The target was a YybH family protein from Pseudoteredinibacter: MKMLKMITISAMTFLLGSSLAFAELTLHQTIDKHNNVLAEAIMQGDIERLSDSHAYTDDAYVYAPSTPTVHGKENIREFWEGVIQAGAKHVSLEIHDVHNSGELAYAVGTLRFVDTSGQASDSRYLLVFKKDGEQWKLHLDMWTPSVTSK

The starting design was a 92-residue minibinder: SFFFKELSDFQAELFFEVLVPFIEWFMENAMSADSVDDLPEKAYELSNKFAGGEDTFDFELNGKKFRATLENVEFDEDGDPEDYDLIFEEIN

Co-folded model of the target and the binder:
Amino acid sequence: MKMLKMITISAMTFLLGSSLAFAELTLHQTIDKHNNVLAEAIMQGDIERLSDSHAYTDDAYVYAPSTPTVHGKENIREFWEGVIQAGAKHVSLEIHDVHNSGELAYAVGTLRFVDTSGQASDSRYLLVFKKDGEQWKLHLDMWTPSVTSK
Amino acid sequence: SFFFKELSDFQAELFFEVLVPFIEWFMENAMSADSVDDLPEKAYELSNKFAGGEDTFDFELNGKKFRATLENVEFDEDGDPEDYDLIFEEIN
């Protein structure tokens, strides 16, 4: 694979004052919950862990490699139910950067996936959130094609 | 639907690298959250232009005109962008 340097736009997650740091802690907890709930659901094959229907906005999008775009909360639920039924030996997500401004926020990080056959892969992910009242709801959910680990 | 199945790994990585700063710029310029849905398709168009060797992309978003520019571009051995500055500005 060709080496592509990251574009450095702004990595100010550690420069914010106390009021913005408080807001970021709330958003970080939302991201951690989403990532952990999804990862555990897939690894345990437990569809009931997706019972929280308020994780996504009603008109959210999932952009996944080799898959048609998934639009709408109900279609996204069906998508994840399929992933959970397929299962995995390992799913872990690391958060690298989190940023928010006004009613929007984003997080970027890495996803490691080991399928039931033991094939490992790594992807970068992007999550975009919209603020709905006091809750951050996931609106764009995207990850890159995976790099297969040998 | 066609979005990622038509992209090479390089094209998909470049798309990701464009979309993140595009979203950050969008958020910093107080754009309406309702128009964020247009960004993935615009980032895809932008990344295709950049992979094709162009350094400027003019686009419309929410009824306004904008320009994305690559500056200080460095290319790898295959002629693909490796390092660059991505600049966004509103135009007439």
């Amino acid at each position: 694979m060709k080496m592509l340097k990251m574009i450095t736009i702004s990595a100010m997650t550690f420069l914010l004052g106390s009021s913005l740091a408080f807001a970021e802690l709330t958003l970080h907890q939302t991201i951690d919950k989403h990532n952990n709930v999804l990862a555990e659901a897939i690894m345990q094959g437990d569809i009931e862990r997706l019972s929280d229907s308020h994780a996504y906005t009603d008109d959210a999008y999932v952009y996944a490699p080799s898959t048609p775009t998934v639009h709408g909360k109900e279609n996204i639920r069906e998508f994840w139910e399929g992933v959970i039924q397929a299962g995995a030996k390992h799913v872990s997500l690391e958060i690298h950067d989190v940023h928010n401004s006004g009613e929007l926020a984003y997080a970027v990080g890495t996803l490691r996936f080991v399928d039931t056959s033991g094939q490992a892969s790594d992807s970068r992910y992007l999550l975009v959130f919209k603020k709905d009242g006091e809750q951050w709801k996931l609106h764009l959910d995207m990850w890159t094609p995976s790099v297969t680990s040998k | 639907s066609f979005f990622f199945k038509e992209l090479s790994d390089f094209q998909a990585e470049l798309f990701f690298e464009v979309l993140v700063p595009f979203i950050e710029w969008f958020m910093e310029n107080a754009m309406s959250a309702d128009s964020v849905d247009d960004l993935p398709e615009k980032a895809y168009e932008l990344s295709n232009k950049f992979a094709g060797g162009e350094d400027t992309f003019d686009f419309e978003l929410n009824g306004k005109k904008f320009r994305a520019t690559l500056e200080n571009v460095e290319f790898d051995e295959d002629g693909d962008p490796e390092d660059y500055d991505l600049i966004f500005e509103e135009i007439n």

The site lay across the target's strands and adjoining loops. The binder's first helix laid F15, F16, L19, V20 and I23 on a largely hydrophobic surface formed by target Y106, V108, L126, V128 and M142, while its E13 and E17 made salt bridges to target R124. The binder's N-terminal loop rested against target Y63 to S66, and its second helix reached target Y61, Y63 and L104. All structures and changes in binding described here were computed, and none was checked by experiment.

The first mutant of the binder, K5S+A12E, was predicted to impair binding. S5 still touched target S66, as the lysine had. In the first helix, E12 exchanged the alanine's packing on target P145 for a hydrogen bond to T144, and binder M27 lost its backbone hydrogen bond to target S101. A glutamate may suit the proline's nonpolar ring less well than a methyl group does, but the pair did not separate the two mutations.

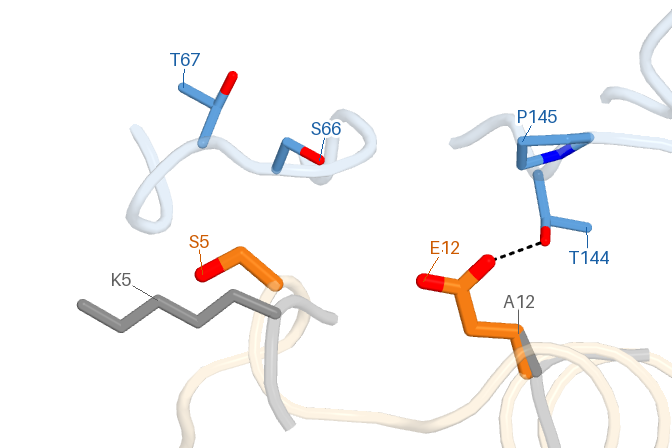
A12E and K5S near target S66, T67, T144 and P145, with old side chains gray, new ones orange and target residues blue. The close-ups each come from a single predicted structure, whose polar contacts are dashed; a bond that most other predictions lack is treated as absent in the text.

With A33E+P40M, again made from the starting design, the modelled interface deteriorated sharply. A33, in a binder loop, had rested on target L104; E33 gained a backbone hydrogen bond to target K130 but sat near the like-charged E103. In the second helix, M40 lay against target Y61 and L140, whereas the proline had met Y63. The binder shifted on the site, possibly through charge repulsion, added bulk or both.

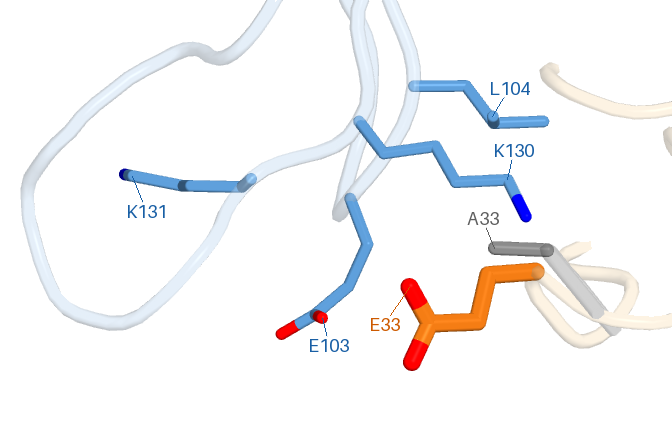
A33E beside target E103, L104, K130 and K131.

E13I was predicted to diminish binding. The glutamate had paired with target R124 and leaned on T144, whereas the isoleucine reached target V147 instead, and binder A12 came off target P145. The new hydrophobic contact apparently did not repay the lost salt bridge.

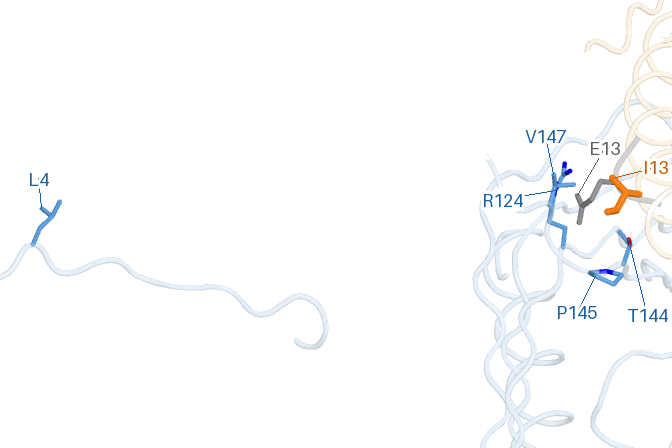
E13I with target R124, T144, P145 and V147.

F3D+E24K was predicted to improve binding and became the best design so far. F3 had made no lasting contact, but D3 lay against target P68 and hydrogen-bonded to the backbone of T69. Its neighbours followed, with the backbones of binder F4 and K5 bonding to target T69 and T67, respectively. On the first helix, K24 kept the packing against target Y106 but gave up the glutamate's hydrogen bond. A better anchored N-terminal loop is a plausible explanation, although neither mutation was tried alone.

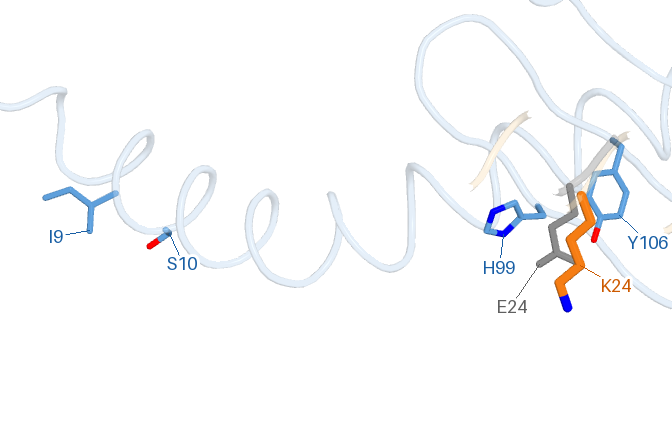
E24K with target I9, S10, H99 and Y106.

On this new background, F4Y was predicted to be neutral and was not kept. Either ring lay against target Y63, A64 and P65, and the backbone hydrogen bond to target T69 survived. The tyrosine traded packing on target T69 for M142 and added a hydrogen bond to the backbone of W143, which may only have offset the cost of taking its hydroxyl out of water.

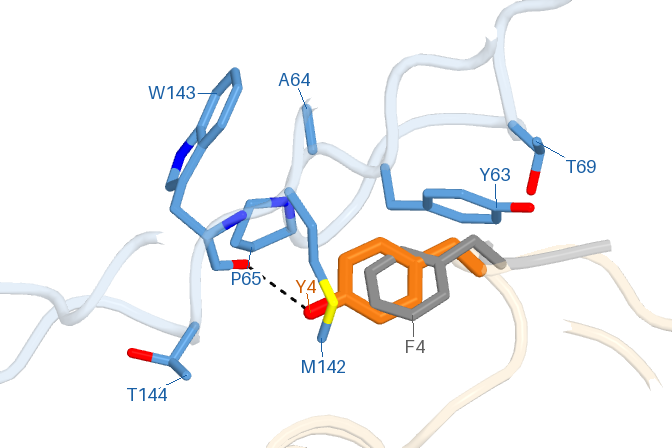
F4Y among target Y63, A64, P65, T69, M142 and W143.

The modelled interface deteriorated with F16L. From the middle of the first helix, the phenylalanine had spanned target R124, Y125, L126, M142 and T144; the leucine no longer reached Y125 or M142. Nearby binder residues picked up some packing, but D3 and F4 lost their hydrogen bonds to target T69. This stretch of sheet seemed to prefer a broad aromatic ring.

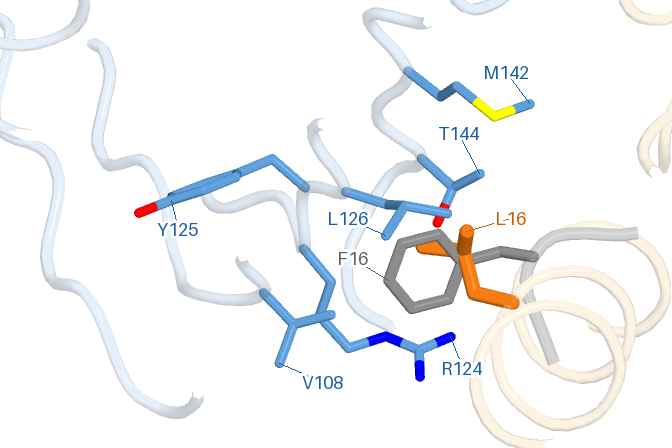
F16L over target R124, Y125, L126, M142 and T144.

L19F left predicted binding essentially unchanged, so the leucine stayed. It had touched only target L126, and the larger ring extended to L140 and M142. Meanwhile binder P40 lost its contact with target L140, and the N-terminal loop lost some packing on target P68 and T69. The extra bulk appeared to redistribute contact with little net gain.

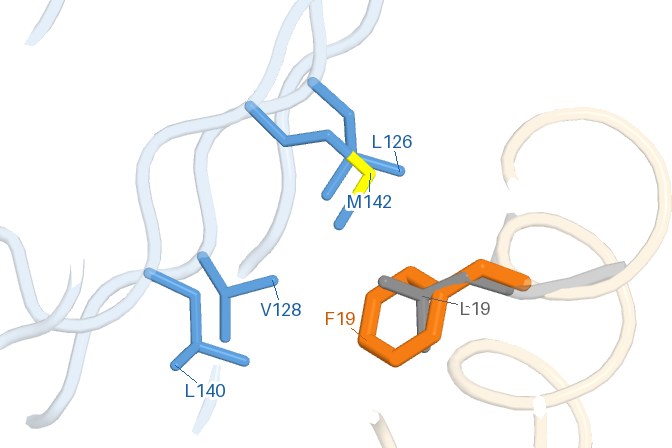
L19F facing target L126, V128, L140 and M142.

D3A+I23V was predicted to be strongly deleterious. A3 only grazed target T67 and P68 and lacked the aspartate's hydrogen bond to T69, and the backbone bonds from binder F4 and K5 disappeared too. V23 kept the isoleucine's partners, target Y106 and V128, although the binder as a whole moved. The contacts point to release of the loop, but a cost from the shorter valine cannot be excluded.

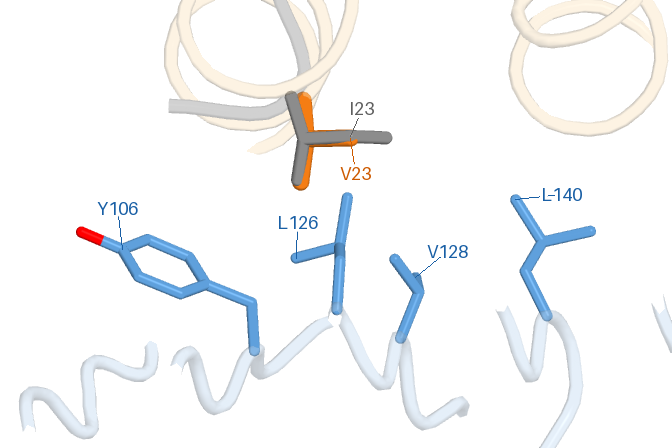
I23V with target Y106, L126, V128 and L140.

For K5E+A12G, the prediction was greatly diminished binding. K5 had run along target S66, T67 and P68, pairing backbone to backbone with T67, whereas E5 found no stable partner. G12 lost the alanine's contact with target P145 and merely brushed R124. The binder repositioned, and its F4 let go of target T69. Either mutation could have loosened this end of the interface.

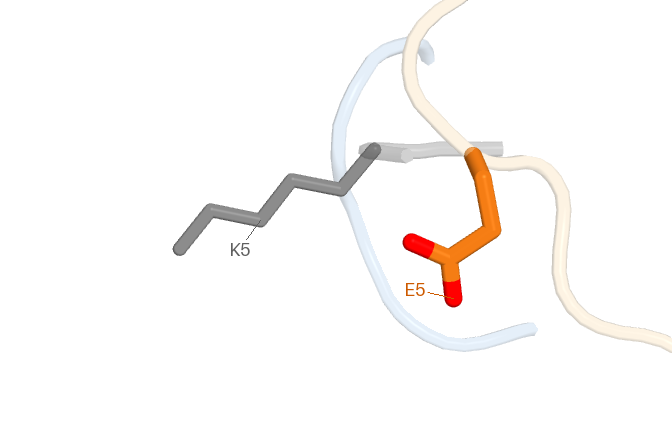
K5E, with the old binder laid onto the new pose and no target residue close enough to draw.

The modelled interface held steady with P40V, which was not carried forward. Valine, compact and nonpolar like proline, sat against the same target residues, Y63 and L140. Elsewhere, binder A33 gained a backbone hydrogen bond to target K130, while binder F4, I23 and F26 each lost some packing.

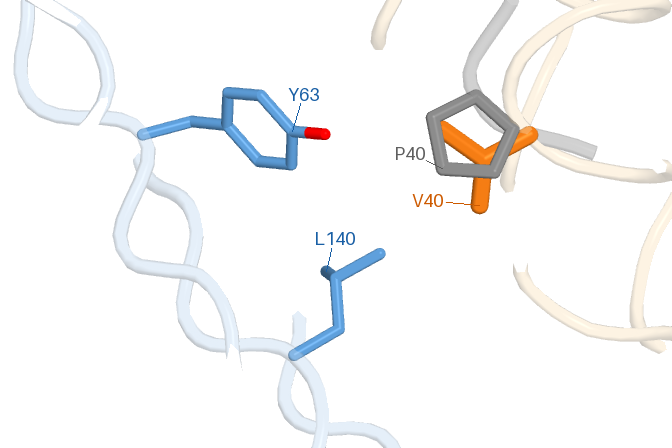
P40V against target Y63 and L140.

F2L+F4T was predicted to impair binding severely. L2 touched target Y63 just as F2 had. T4, however, only skimmed target S66, where the phenylalanine had covered Y63, A64, P65 and T69, and the loop's hydrogen bonds to target T67 and T69 were lost. Removal of the ring at position 4 is the likelier cause, consistent with the tolerance for tyrosine, though it was not isolated.

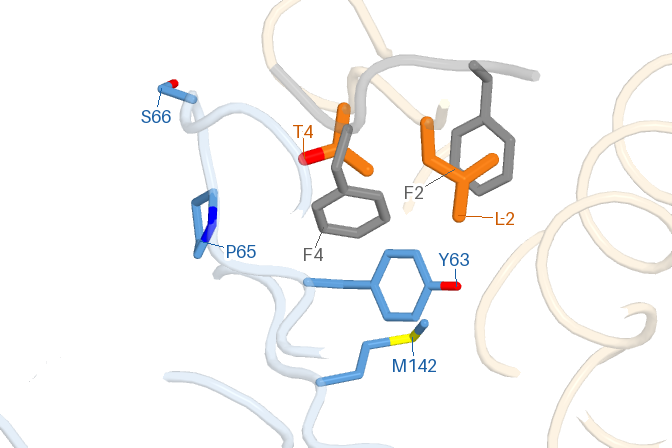
F4T and F2L near target Y63, P65, S66 and M142, with the old binder laid onto the new pose.

A68V was predicted to boost binding, and it joined F3D+E24K in the best design so far. Position 68 lies in the binder's second strand, and neither alanine nor valine there made persistent contact with the target. Binder F15 gained packing on target Y63, while binder M27 lost its backbone bond to target S101 and its contact with A105, and binder V36 left target K130. These changes do not readily explain the gain. Valine favors strands and might have steadied the binder's own fold.

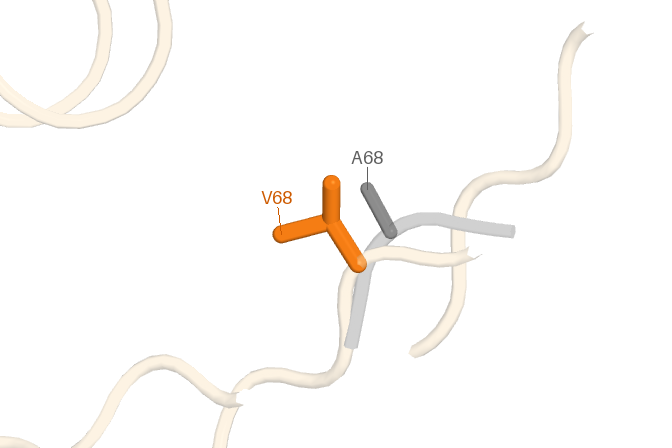
A68V, with the old binder laid onto the new pose and no target residue near enough to show.

Against that design, K5S+P40I was predicted to be deleterious. S5 preserved the lysine's backbone pairing with target T67 and its packing on T67 and P68. I40 kept target Y63 but lost L140, and binder F26 came off target L104, although binder M27 regained its bond to target S101. The local contacts cast more suspicion on position 40.

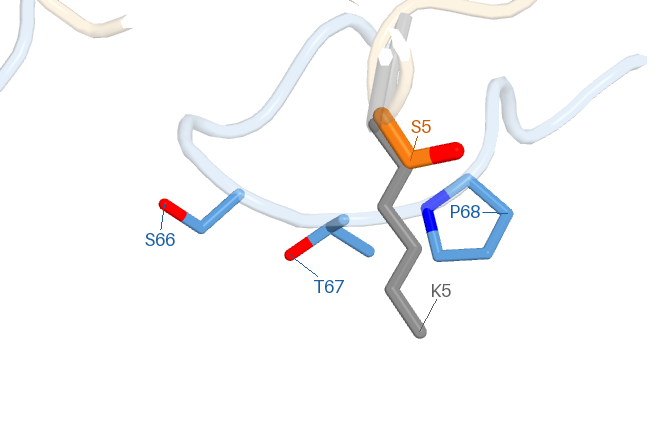
K5S alongside target S66, T67 and P68.

I23R was predicted to diminish binding drastically. The isoleucine had sat on target Y106 and V128, within the hydrophobic face of the first helix. The mutant could not be placed reliably on the target, so there were no new contacts to interpret. A long, charged side chain was presumably hard to accommodate on this nonpolar patch.

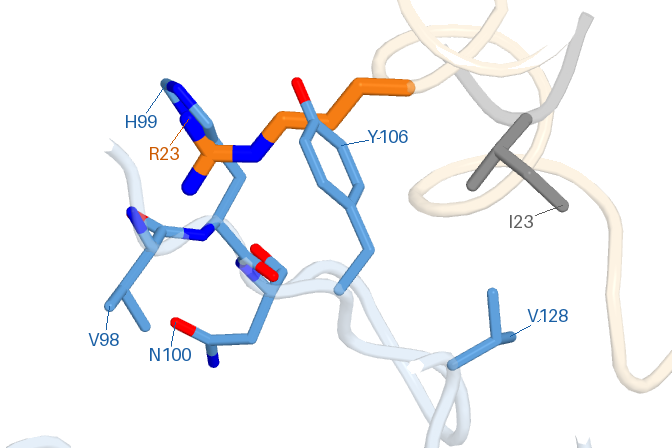
I23R laid onto the earlier design's pose, near target H99, N100, Y106 and V128.

With D3F+A33Y, the modelled interface deteriorated markedly. Back at position 3, phenylalanine hardly reached target T69 and lost the aspartate's hydrogen bond and its packing on target P68. Y33 still lay on target L104 but lacked the backbone bond that A33 now made to target K130. Each mutation removed a polar anchor, and both may have contributed.

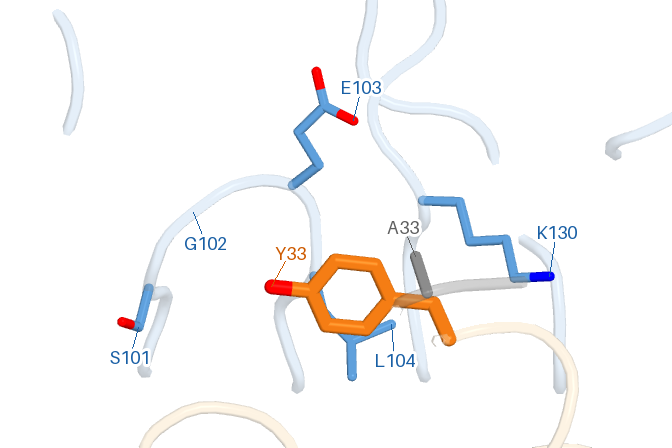
A33Y beside target S101, G102, E103, L104 and K130.

A12G on its own was predicted to impair binding heavily. Without its methyl group, the residue left target P145 and made only glancing contact with T144. Binder D3 and F4 lost their hydrogen bonds to target T69, and a new salt bridge from binder D34 to target K130 did not compensate. Glycine probably cost both packing and helix stability, which could also account for much of the result with K5E+A12G.

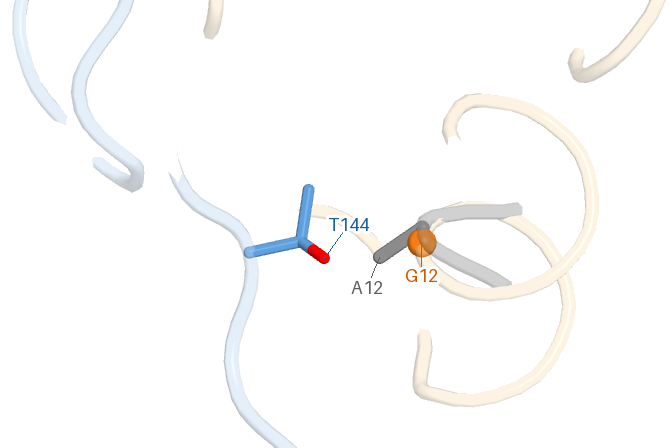
A12G near target T144, with the old binder laid onto the new pose.

P40I on its own was predicted to diminish binding. Again the isoleucine touched target Y63 without the proline's contact with L140, and binder F26 left target L104; binder I23 also slipped off target V128. Since valine was tolerated, isoleucine may be just too large to seat here. This mutation was enough to explain the outcome of K5S+P40I without any penalty from the serine.

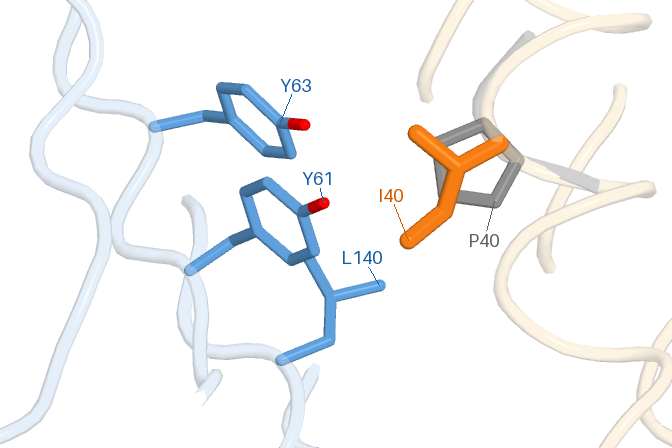
P40I with target Y61, Y63 and L140.

The best design overall carried F3D+E24K+A68V, had a confidently modelled interface and was predicted to bind far better than the start: SFDFKELSDFQAELFFEVLVPFIKWFMENAMSADSVDDLPEKAYELSNKFAGGEDTFDFELNGKKFRVTLENVEFDEDGDPEDYDLIFEEIN

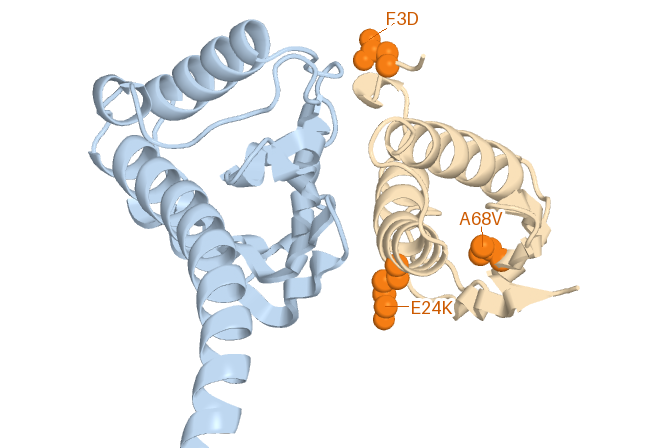
The whole final complex, with the target pale blue, the binder pale orange and the side chains that differ from the start as orange spheres.

Against this target, the predictions favor a helix with a hydrophobic face on the sheet: an aromatic ring at binder position 16 over target R124 to L126, an aliphatic side chain such as isoleucine at 23 against target Y106 and V128, and leucine or phenylalanine at 19. At the edge of that face, they favor alanine at 12 beside target P145 and glutamate at 13 paired with target R124. In the binder's N-terminal loop, they favor phenylalanine or tyrosine at 4 and hydrogen bonding to target T67 and T69, apparently helped by aspartate at 3, which was only ever changed alongside another position. Proline or valine suits binder position 40, against target Y63 and L140, and valine is preferred to alanine at binder position 68, away from the interface.

The predictions argue against glycine at binder position 12, isoleucine at 13, leucine at 16, arginine at 23 and side chains larger than valine at 40. On the weaker evidence of paired mutations, they also discourage removing the ring at 4 or placing an acidic or bulky residue at 33, next to target E103 and L104.